The starting design is a 94-residue helical minibinder directed at a KH-like RNA-binding domain-containing protein from Eutheria.

Target sequence: MSTLGKKAWWTLPANFHSPLVFYMEEDQEKHIFGHGDTYLHCIELHSHILIQLEPWFTATGQTQVTVVGPQRARQWLLAMIQSVGSQNSYYKSQGLEMLKNVRSQPLTSGDLAGNTMVEPDTGHQNE

Starting design: SLSPDAHRTIAMLYFALYQAQKQNPGISPEILRRIESVKDRVENPDFDQQAFAERIEEPLDRYERLFKAGLISQREMVELLLDAAEEIIDDLEN

In silico complex, binder last:
């Protein structure tokens, strides 16, 4: 089922080479990770990544988010966050379901196999 | 199996070490060998990774805070982290 292998993802040096970096508004950070980041650790555990947050990184109060881990897991997280923030109700409802699921249970290899729908407007380029 | 906190702590340590390597291409060969040695010893199947994570958590947090505050350089942070990791590994292997 899971293709993350029997080894923890952090044993593979390649998983540290290309961190994904992007920025979130404070209210979106609280929505995804909870007040006081109460969901941060469970999201990390269930999505097989490390997430580092630097609040108040920009002059306007945005949080810098750094995501480390397998490429598919990093992309899954970004897609979930983008979908939760979407103006399109279809993608927003999909993102909210992704968020609910990752908070409650580990992602499967099927979840990470690239079956996640990403809104076509993908001008995001933070790496 | 590792607890979630131990998993995170080891991943944070490895990320700090690899980022220093990437951001400092002139880093000494001795430091590079120490980084690889720490990883190899921590990944040894007989090694108590949980105990290591519990012991390295405080120095990792402390040195990363000093680095982010500009009080030590990234090179100094890496050397301090390697010193702490090696001491803990030596203790746990005995």
């Amino acid at each position: 089922m899971s293709t993350l292998g029997k080894k923890a993802w952090w044993t593979l040096p390649a998983n540290f080479h290309s961190p994904l970096v992007f920025y979130m508004e404070e209210d979106q950070e609280k929505h995804i990770f909870g007040h006081g980041d109460t969901y941060l650790h469970c999201i990390e555990l269930h999505s097989h990544i490390l997430i580092q947050l630097e609040p108040w990184f920009t002059a306007t109060g945005q949080t810098q988010v750094t995501v480390v881990g397998p490429q598919r897991a990093r992309q899954w997280l970004l897609a979930m966050i983008q979908s939760v923030g979407s103006q399109n109700s279809y993608y927003k409802s999909q993102g909210l379901e992704m968020l609910k699921n990752v908070r409650s249970q580990p992602l499967t290899s099927g979840d990470l196999a690239g079956n996640t729908m990403v809104e076509p407007d993908t001008g995001h380029q933070n790496e | 199996s590792l607890s979630p906190d131990a998993h995170r702590t080891i991943a944070m340590l490895y990320f700090a070490l690899y980022q220093a390597q990437k951001q400092n291409p002139g880093i000494s060969p001795e430091i590079l060998r120490r980084i690889e040695s720490v990883k190899d010893r921590v990944e040894n199947p007989d090694f108590d990774q949980q105990a290591f994570a519990e012991r390295i958590e405080e120095p990792l947090d402390r040195y990363e805070r000093l680095f982010k505050a500009g009080l030590i350089s990234q090179r100094e942070m890496v050397e301090l982290l390697l010193d702490a990791a090696e001491e803990i590994i030596d203790d746990l292997e005995n």

The binder sits on the target mainly through helix 1. Its Pro4 and Arg8 lie near target His41, Glu44 and Leu45, while its His7, Ile10, Ala11 and Tyr14 surround target Trp10. Farther along, binder Phe15 covers a largely nonpolar patch that includes target Phe16, Pro19, Leu50 and Val68.

All structures and binding effects described here are computed predictions, not measurements. Each candidate makes one or more replacements in the template, the best binder design up to that point.

## Candidate 1: position 10

Carrying glutamate in place of Ile10, the binder is predicted to bind worse than the template. Isoleucine rests against target Trp10, whereas glutamate hydrogen-bonds to it. The polar bond probably does not repay the lost nonpolar contact.

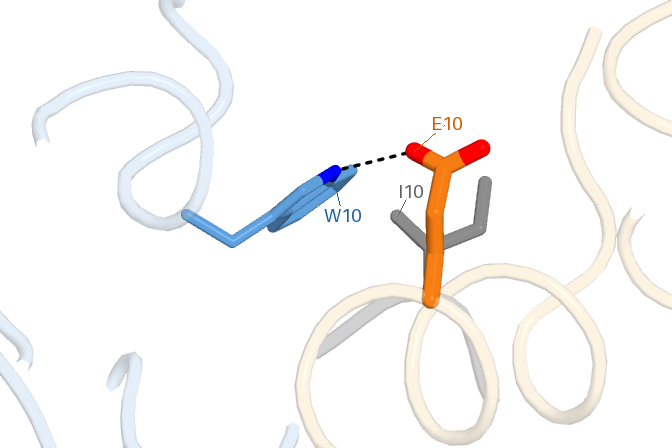
Glutamate (orange) in place of binder Ile10 (gray), beside target Trp10 (blue). Throughout, dashed lines are the polar contacts of just the one model drawn; the text follows the consensus of the predictions, so the two can differ.

## Candidate 2: position 22

With alanine in place of Lys22, the design is expected to be an equivalent binder. A hydrogen bond to the target His17 backbone disappears, as does the contact of binder Ala11 with target Leu50. Binder Lys39 newly reaches target Thr11 and Pro13, perhaps compensating. The template is unchanged.

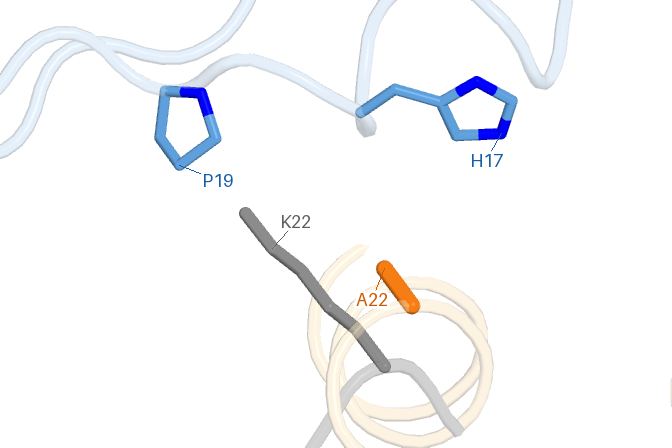
Alanine in place of Lys22, with target His17 and Pro19.

## Candidate 3: positions 8, 18 and 19

Tryptophan in place of Arg8, leucine in place of Tyr18 and phenylalanine in place of Gln19 appear strongly detrimental to predicted binding. No reliable complex emerges. The set removes the salt bridge from Arg8 to target Glu44 and the tyrosine ring beside target Phe16, but the individual effects cannot be separated.

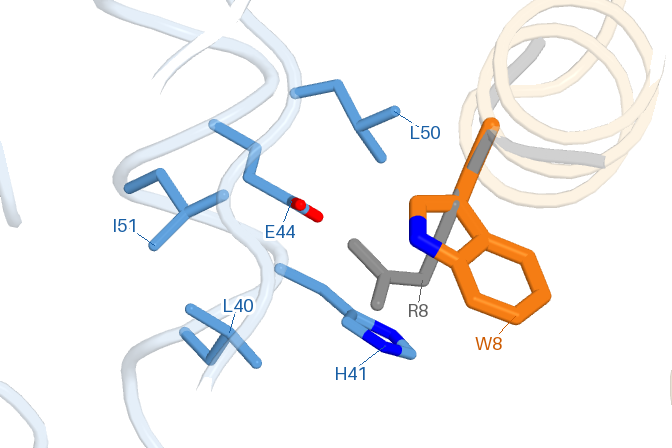
Tryptophan in place of Arg8, overlaid on the template's pose near target His41, Glu44 and Leu50.

## Candidate 4: positions 4, 14 and 22

For phenylalanine in place of Pro4, isoleucine in place of Tyr14 and leucine in place of Lys22, the computed verdict is detrimental. Phe4 adds contacts with target His41 and Cys42, but Ile14 loses target Trp10, and Leu22 touches target His17 without hydrogen bonding. These losses may outweigh the gain.

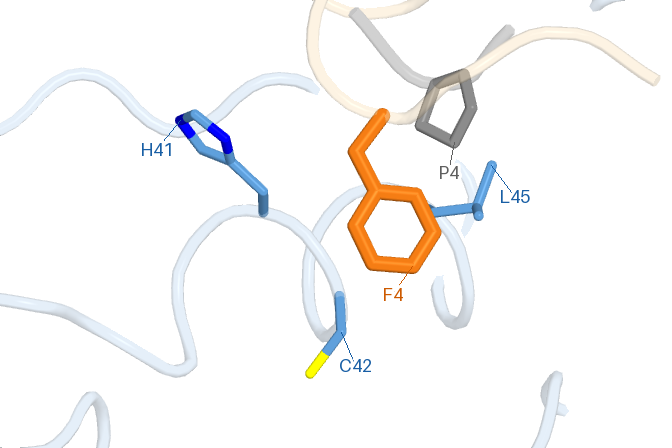
Phenylalanine in place of Pro4, with target His41, Cys42 and Leu45.

## Candidate 5: position 8

Serine in place of Arg8 is highly favorable for predicted binding. Arginine forms a salt bridge with target Glu44, touches target His41 and Leu50, and hydrogen-bonds to the target Ile51 backbone. Serine instead hydrogen-bonds to target His41 and Glu44. A short side chain may satisfy this polar pair at less cost in flexibility, at least in this background. This candidate becomes the template.

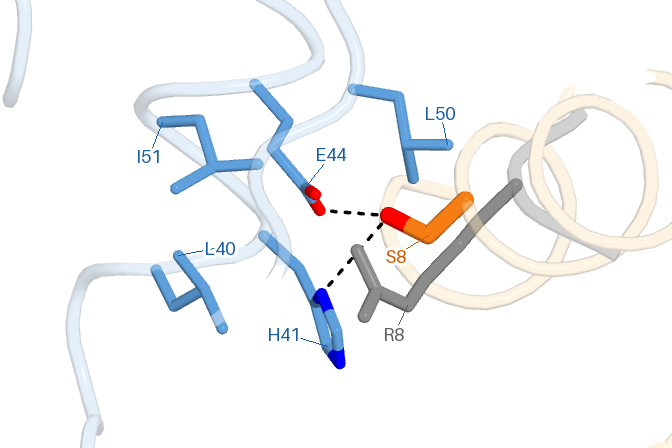
Serine in place of Arg8, with target His41, Glu44, Leu50 and Ile51.

## Candidate 6: positions 14, 39 and 49

Carrying aspartate in place of Tyr14, glutamine in place of Lys39 and methionine in place of Gln49, the binder is predicted to bind far worse. Its placement becomes uncertain. In the template, Tyr14 and Gln49 touch target Trp10, and Lys39 bonds to the target Thr11 backbone. Putting a carboxylate against an aromatic surface is one plausible cause.

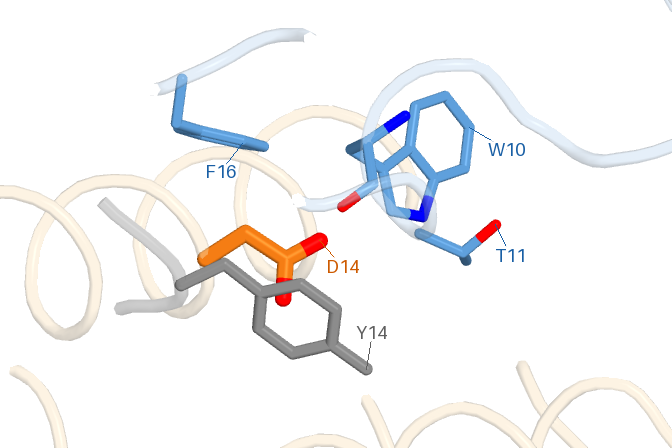
Aspartate in place of Tyr14, with target Trp10, Thr11 and Phe16.

## Candidate 7: position 12

With arginine in place of Met12, the design is expected to match the template, which is retained. Both side chains lie against target Leu50, suggesting that arginine's aliphatic stem can stand in for methionine.

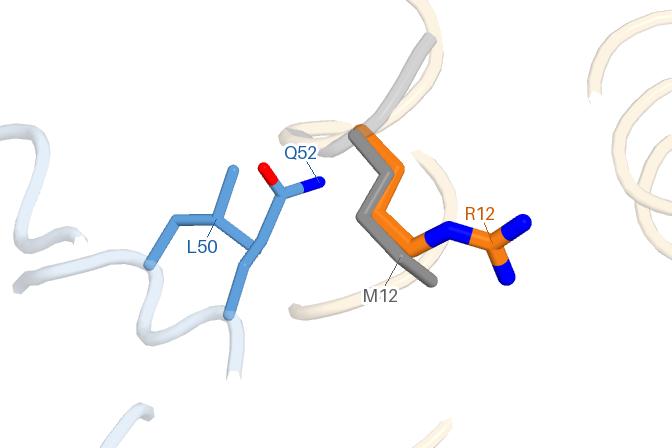
Arginine in place of Met12, with target Leu50 and Gln52.

## Candidate 8: position 15

Tryptophan in place of Phe15 appears beneficial to modelled binding. The larger ring keeps the contacts with target Phe16, Pro19, Leu50 and Val68 and adds a hydrogen bond to target Gln52. An indole seems well suited to this nonpolar patch with a polar rim. Elsewhere, binder Asp5 takes over from Ser8 in bonding to target His41, binder Tyr18 shifts from target Pro13 to His17, and binder Lys22 loses its hydrogen bond. The new template carries Ser8 and Trp15.

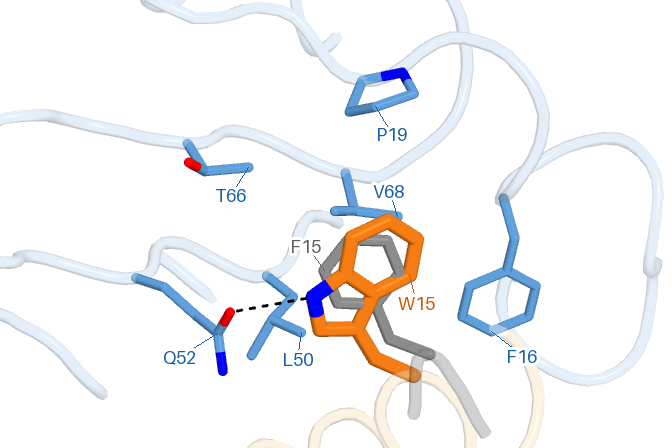
Tryptophan in place of Phe15, with target Phe16, Pro19, Leu50, Gln52 and Val68.

## Candidate 9: positions 4, 8 and 11

For histidine in place of Pro4, leucine in place of Ser8 and valine in place of Ala11, the computed verdict is severely detrimental. No dependable binding mode is found. All three enlarge side chains on one face of helix 1, possibly crowding it, and leucine cannot keep serine's hydrogen bond to target Glu44.

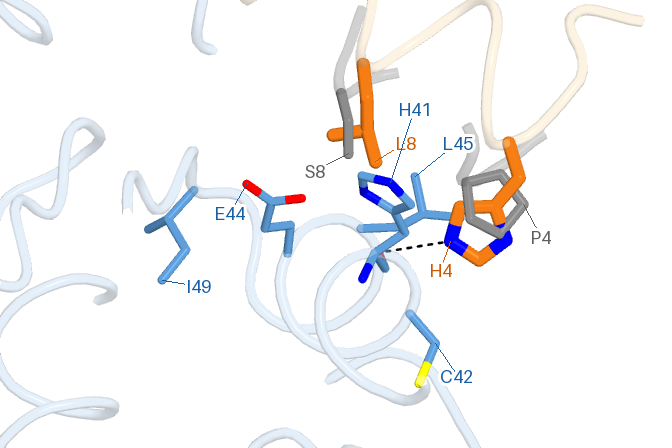
Histidine in place of Pro4 and leucine in place of Ser8, with target His41, Glu44 and Leu45.

## Candidate 10: position 12

Leucine in place of Met12 is neutral for predicted binding and is not carried forward. One medium-sized nonpolar side chain succeeds another, and the contact with target Leu50 persists.

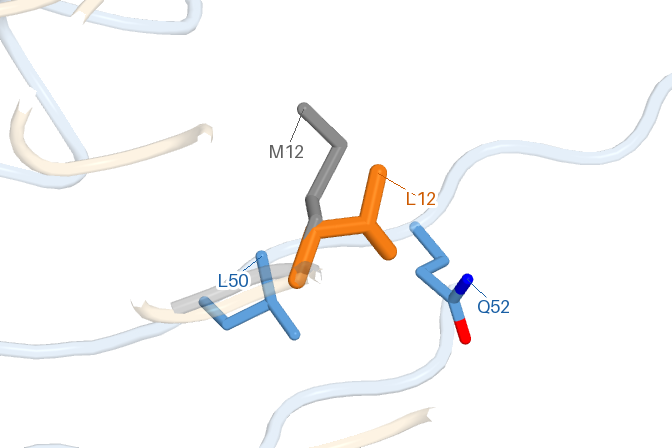
Leucine in place of Met12, with target Leu50 and Gln52.

## Candidate 11: positions 14, 15 and 49

Carrying leucine in place of Tyr14, methionine in place of Trp15 and phenylalanine in place of Gln49, the binder is predicted to bind far worse. The bound arrangement is unresolved. Template Gln49 only grazes target Trp10, so losing both rings beside target Phe16 is the likelier explanation, although it is not isolated.

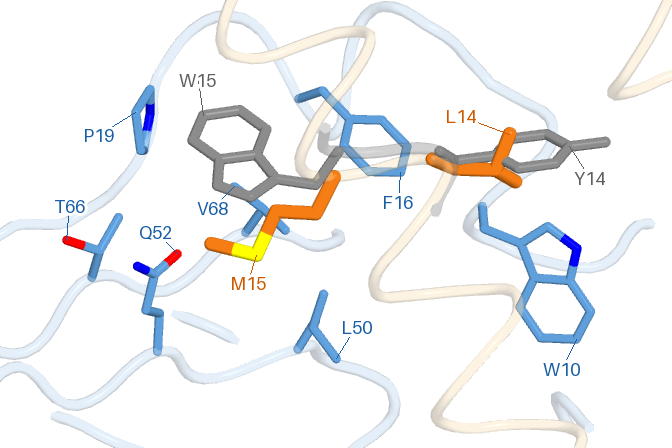
Leucine in place of Tyr14 and methionine in place of Trp15, with target Trp10, Phe16 and Gln52.

## Candidate 12: positions 7, 14 and 18

With phenylalanine in place of His7, phenylalanine in place of Tyr14 and lysine in place of Tyr18, the design is expected to be a much inferior binder. It cannot be placed reliably. Phe7 cannot reproduce histidine's hydrogen bond to target Trp9, Phe14 lacks the hydroxyl, and Lys18 offers no ring to target Phe16 and His17. Any of these may contribute.

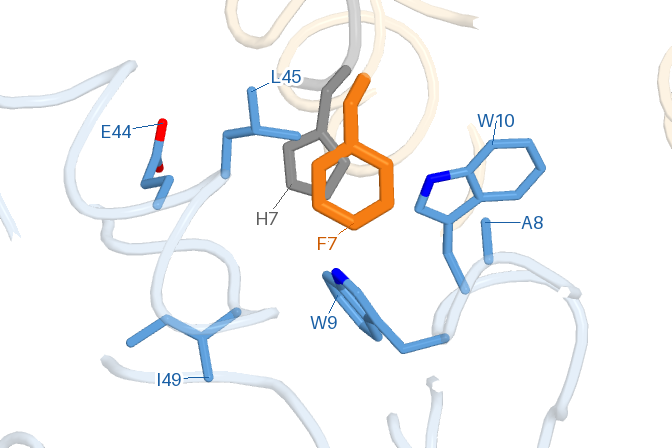
Phenylalanine in place of His7, overlaid on the template's pose near target Trp9, Glu44 and Leu45.

## Candidate 13: position 12

Histidine in place of Met12 appears inconsequential for predicted binding, and the template stands. Histidine only brushes target Leu50 and Gln52, so methionine's closer contact with the leucine probably contributes little.

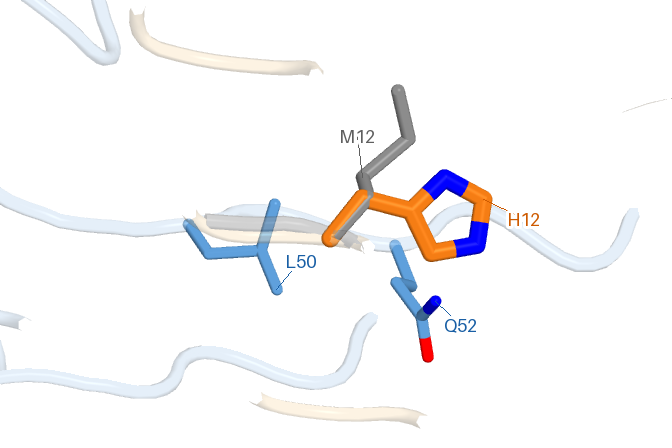
Histidine in place of Met12, with target Leu50 and Gln52.

## Candidate 14: position 7

For lysine in place of His7, the computed verdict is strongly detrimental. Histidine hydrogen-bonds to target Trp9 while fitting against target Glu44 and Leu45, and the variant gives no trustworthy complex. Despite the nearby glutamate, a flexible positive side chain seems a poor substitute for the compact polar ring.

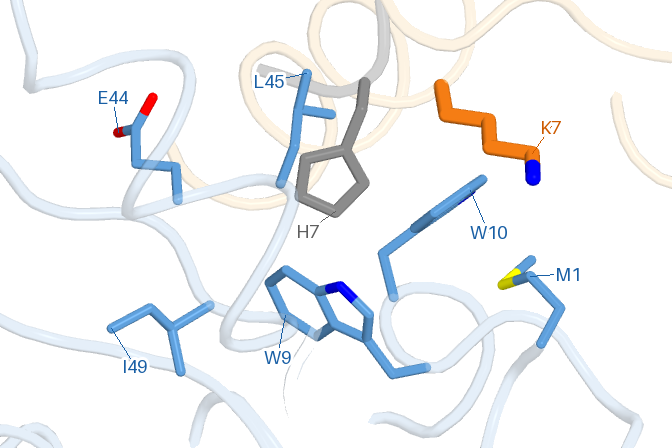
Lysine in place of His7, with target Trp9, Glu44 and Leu45.

## Candidate 15: position 11

Leucine in place of Ala11 is highly unfavorable for predicted binding. The alanine methyl group nestles among target Trp9, Trp10 and Leu50, where a larger side chain probably has no room. Without a well-defined complex for the variant, crowding remains an inference.

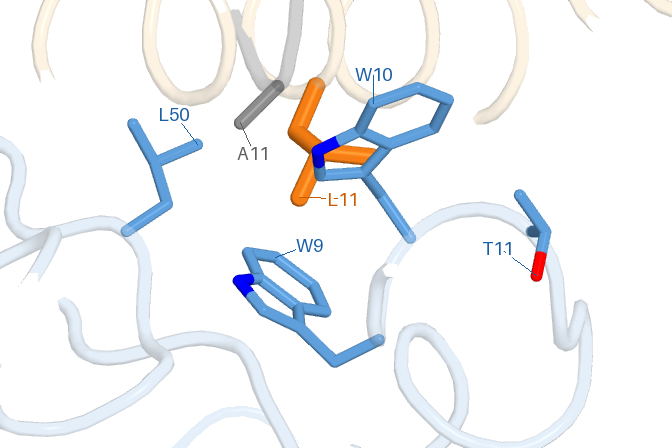
Leucine in place of Ala11, overlaid on the template's pose near target Trp9, Trp10 and Leu50.

## Candidate 16: position 8

Carrying phenylalanine in place of Ser8, the binder is predicted to bind worse. The ring touches target His41, Glu44, Leu45 and Leu50 but gives up the hydrogen bond to the glutamate. Binder Pro4 also loses target His41 and Cys42, and binder His7 rearranges its contacts. Polar pairing seems to matter more here than added surface.

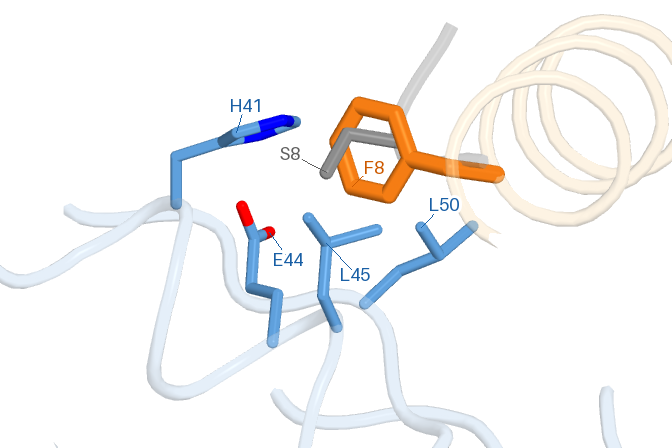
Phenylalanine in place of Ser8, with target His41, Glu44, Leu45 and Leu50.

## Candidate 17: positions 10, 11 and 14

With valine in place of Ile10, isoleucine in place of Ala11 and glutamine in place of Tyr14, the design is expected to be a far inferior binder. All three original residues touch target Trp10, and the new contacts cannot be assigned. Crowding at position 11 would agree with candidate 15, but the other replacements may share responsibility.

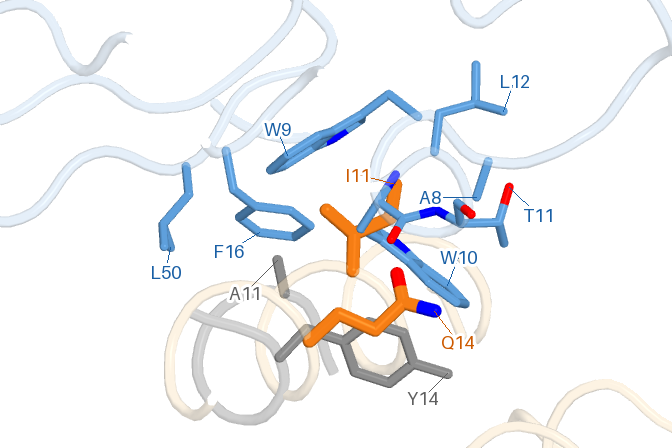
Isoleucine in place of Ala11 and glutamine in place of Tyr14, overlaid on the template's pose near target Trp9, Trp10 and Phe16.

## Candidate 18: positions 8, 40 and 61

Arginine in place of Ser8, glutamate in place of Asp40 and asparagine in place of Asp61 are together favorable for predicted binding. Arg8 regains its salt bridge to target Glu44, its contact with target Leu50 and its bond to the target Ile51 backbone. Binder Leu2 and His7 gain contact with target Trp10. Binder Glu40 (helix 2) and Asn61 (helix 3) make no persistent target contact.

The contacts do not explain the contrast with candidate 5, where serine was much preferred. Positions 15, 40 and 61 now differ, so arginine alone cannot be credited. All three replacements enter the template.

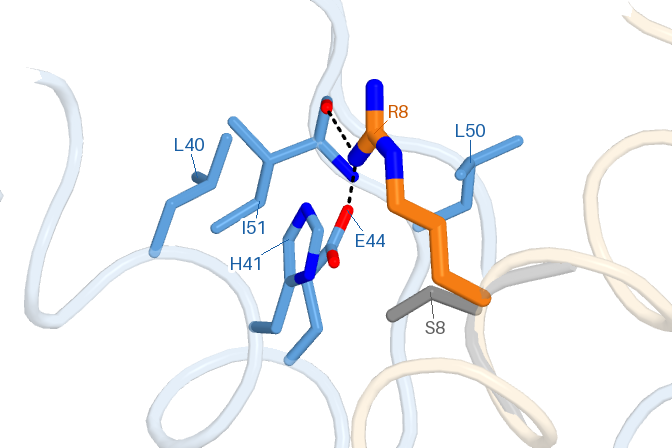
Arginine in place of Ser8, with target His41, Glu44, Leu50 and Ile51.

## Candidate 19: positions 4, 18 and 43

For tyrosine in place of Pro4, isoleucine in place of Tyr18 and histidine in place of Glu43, the computed verdict is strongly detrimental. Tyr4 bonds to target Glu44 but loses target Cys42, Ile18 loses target His17, and His43 still touches target Thr11. Binder Lys22 regains its bond to target His17, while binder Asp5 and His7 lose theirs to target His41 and Trp9, respectively. Disturbance at the start of helix 1 may contribute.

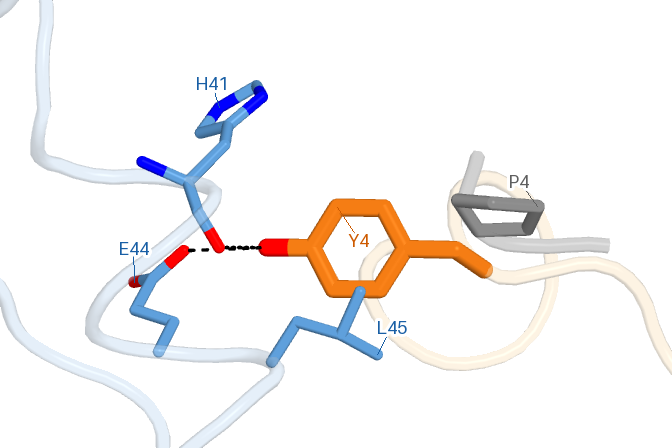
Tyrosine in place of Pro4, with the template overlaid on the new pose near target His41, Glu44 and Leu45.

## Final design and interface requirements

Candidate 18 is the best design overall, with a confidently modelled interface and far better predicted binding than the start. It differs from the start by Trp15, Glu40 and Asn61.

Final design: SLSPDAHRTIAMLYWALYQAQKQNPGISPEILRRIESVKERVENPDFDQQAFAERIEEPLNRYERLFKAGLISQREMVELLLDAAEEIIDDLEN

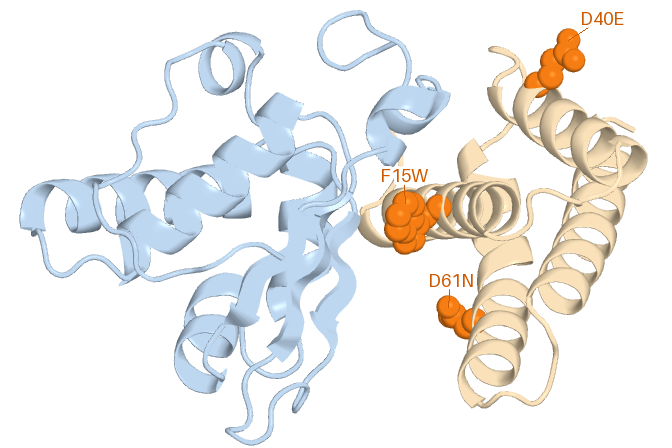
The final complex, with the target pale blue, the binder pale orange and side chains that differ from the start as orange spheres.

The predictions favor a helix fitted closely around target Trp9, Trp10 and Phe16. On the binder, this means histidine at position 7, a small alanine at 11, nonpolar isoleucine at 10, and tryptophan at 15 to cover the nonpolar patch and bond to target Gln52. Binder Pro4, Tyr14 and Tyr18 seem worth keeping, although they were replaced only in combinations.

Binder position 8 favors a polar partner for target Glu44, either serine or arginine, with the choice possibly depending on the rest of the sequence. Position 12 tolerates varied side chains. The predictions argue against added bulk at 11, lysine at 7, glutamate at 10 and large nonpolar residues at 8, even where these add contact area.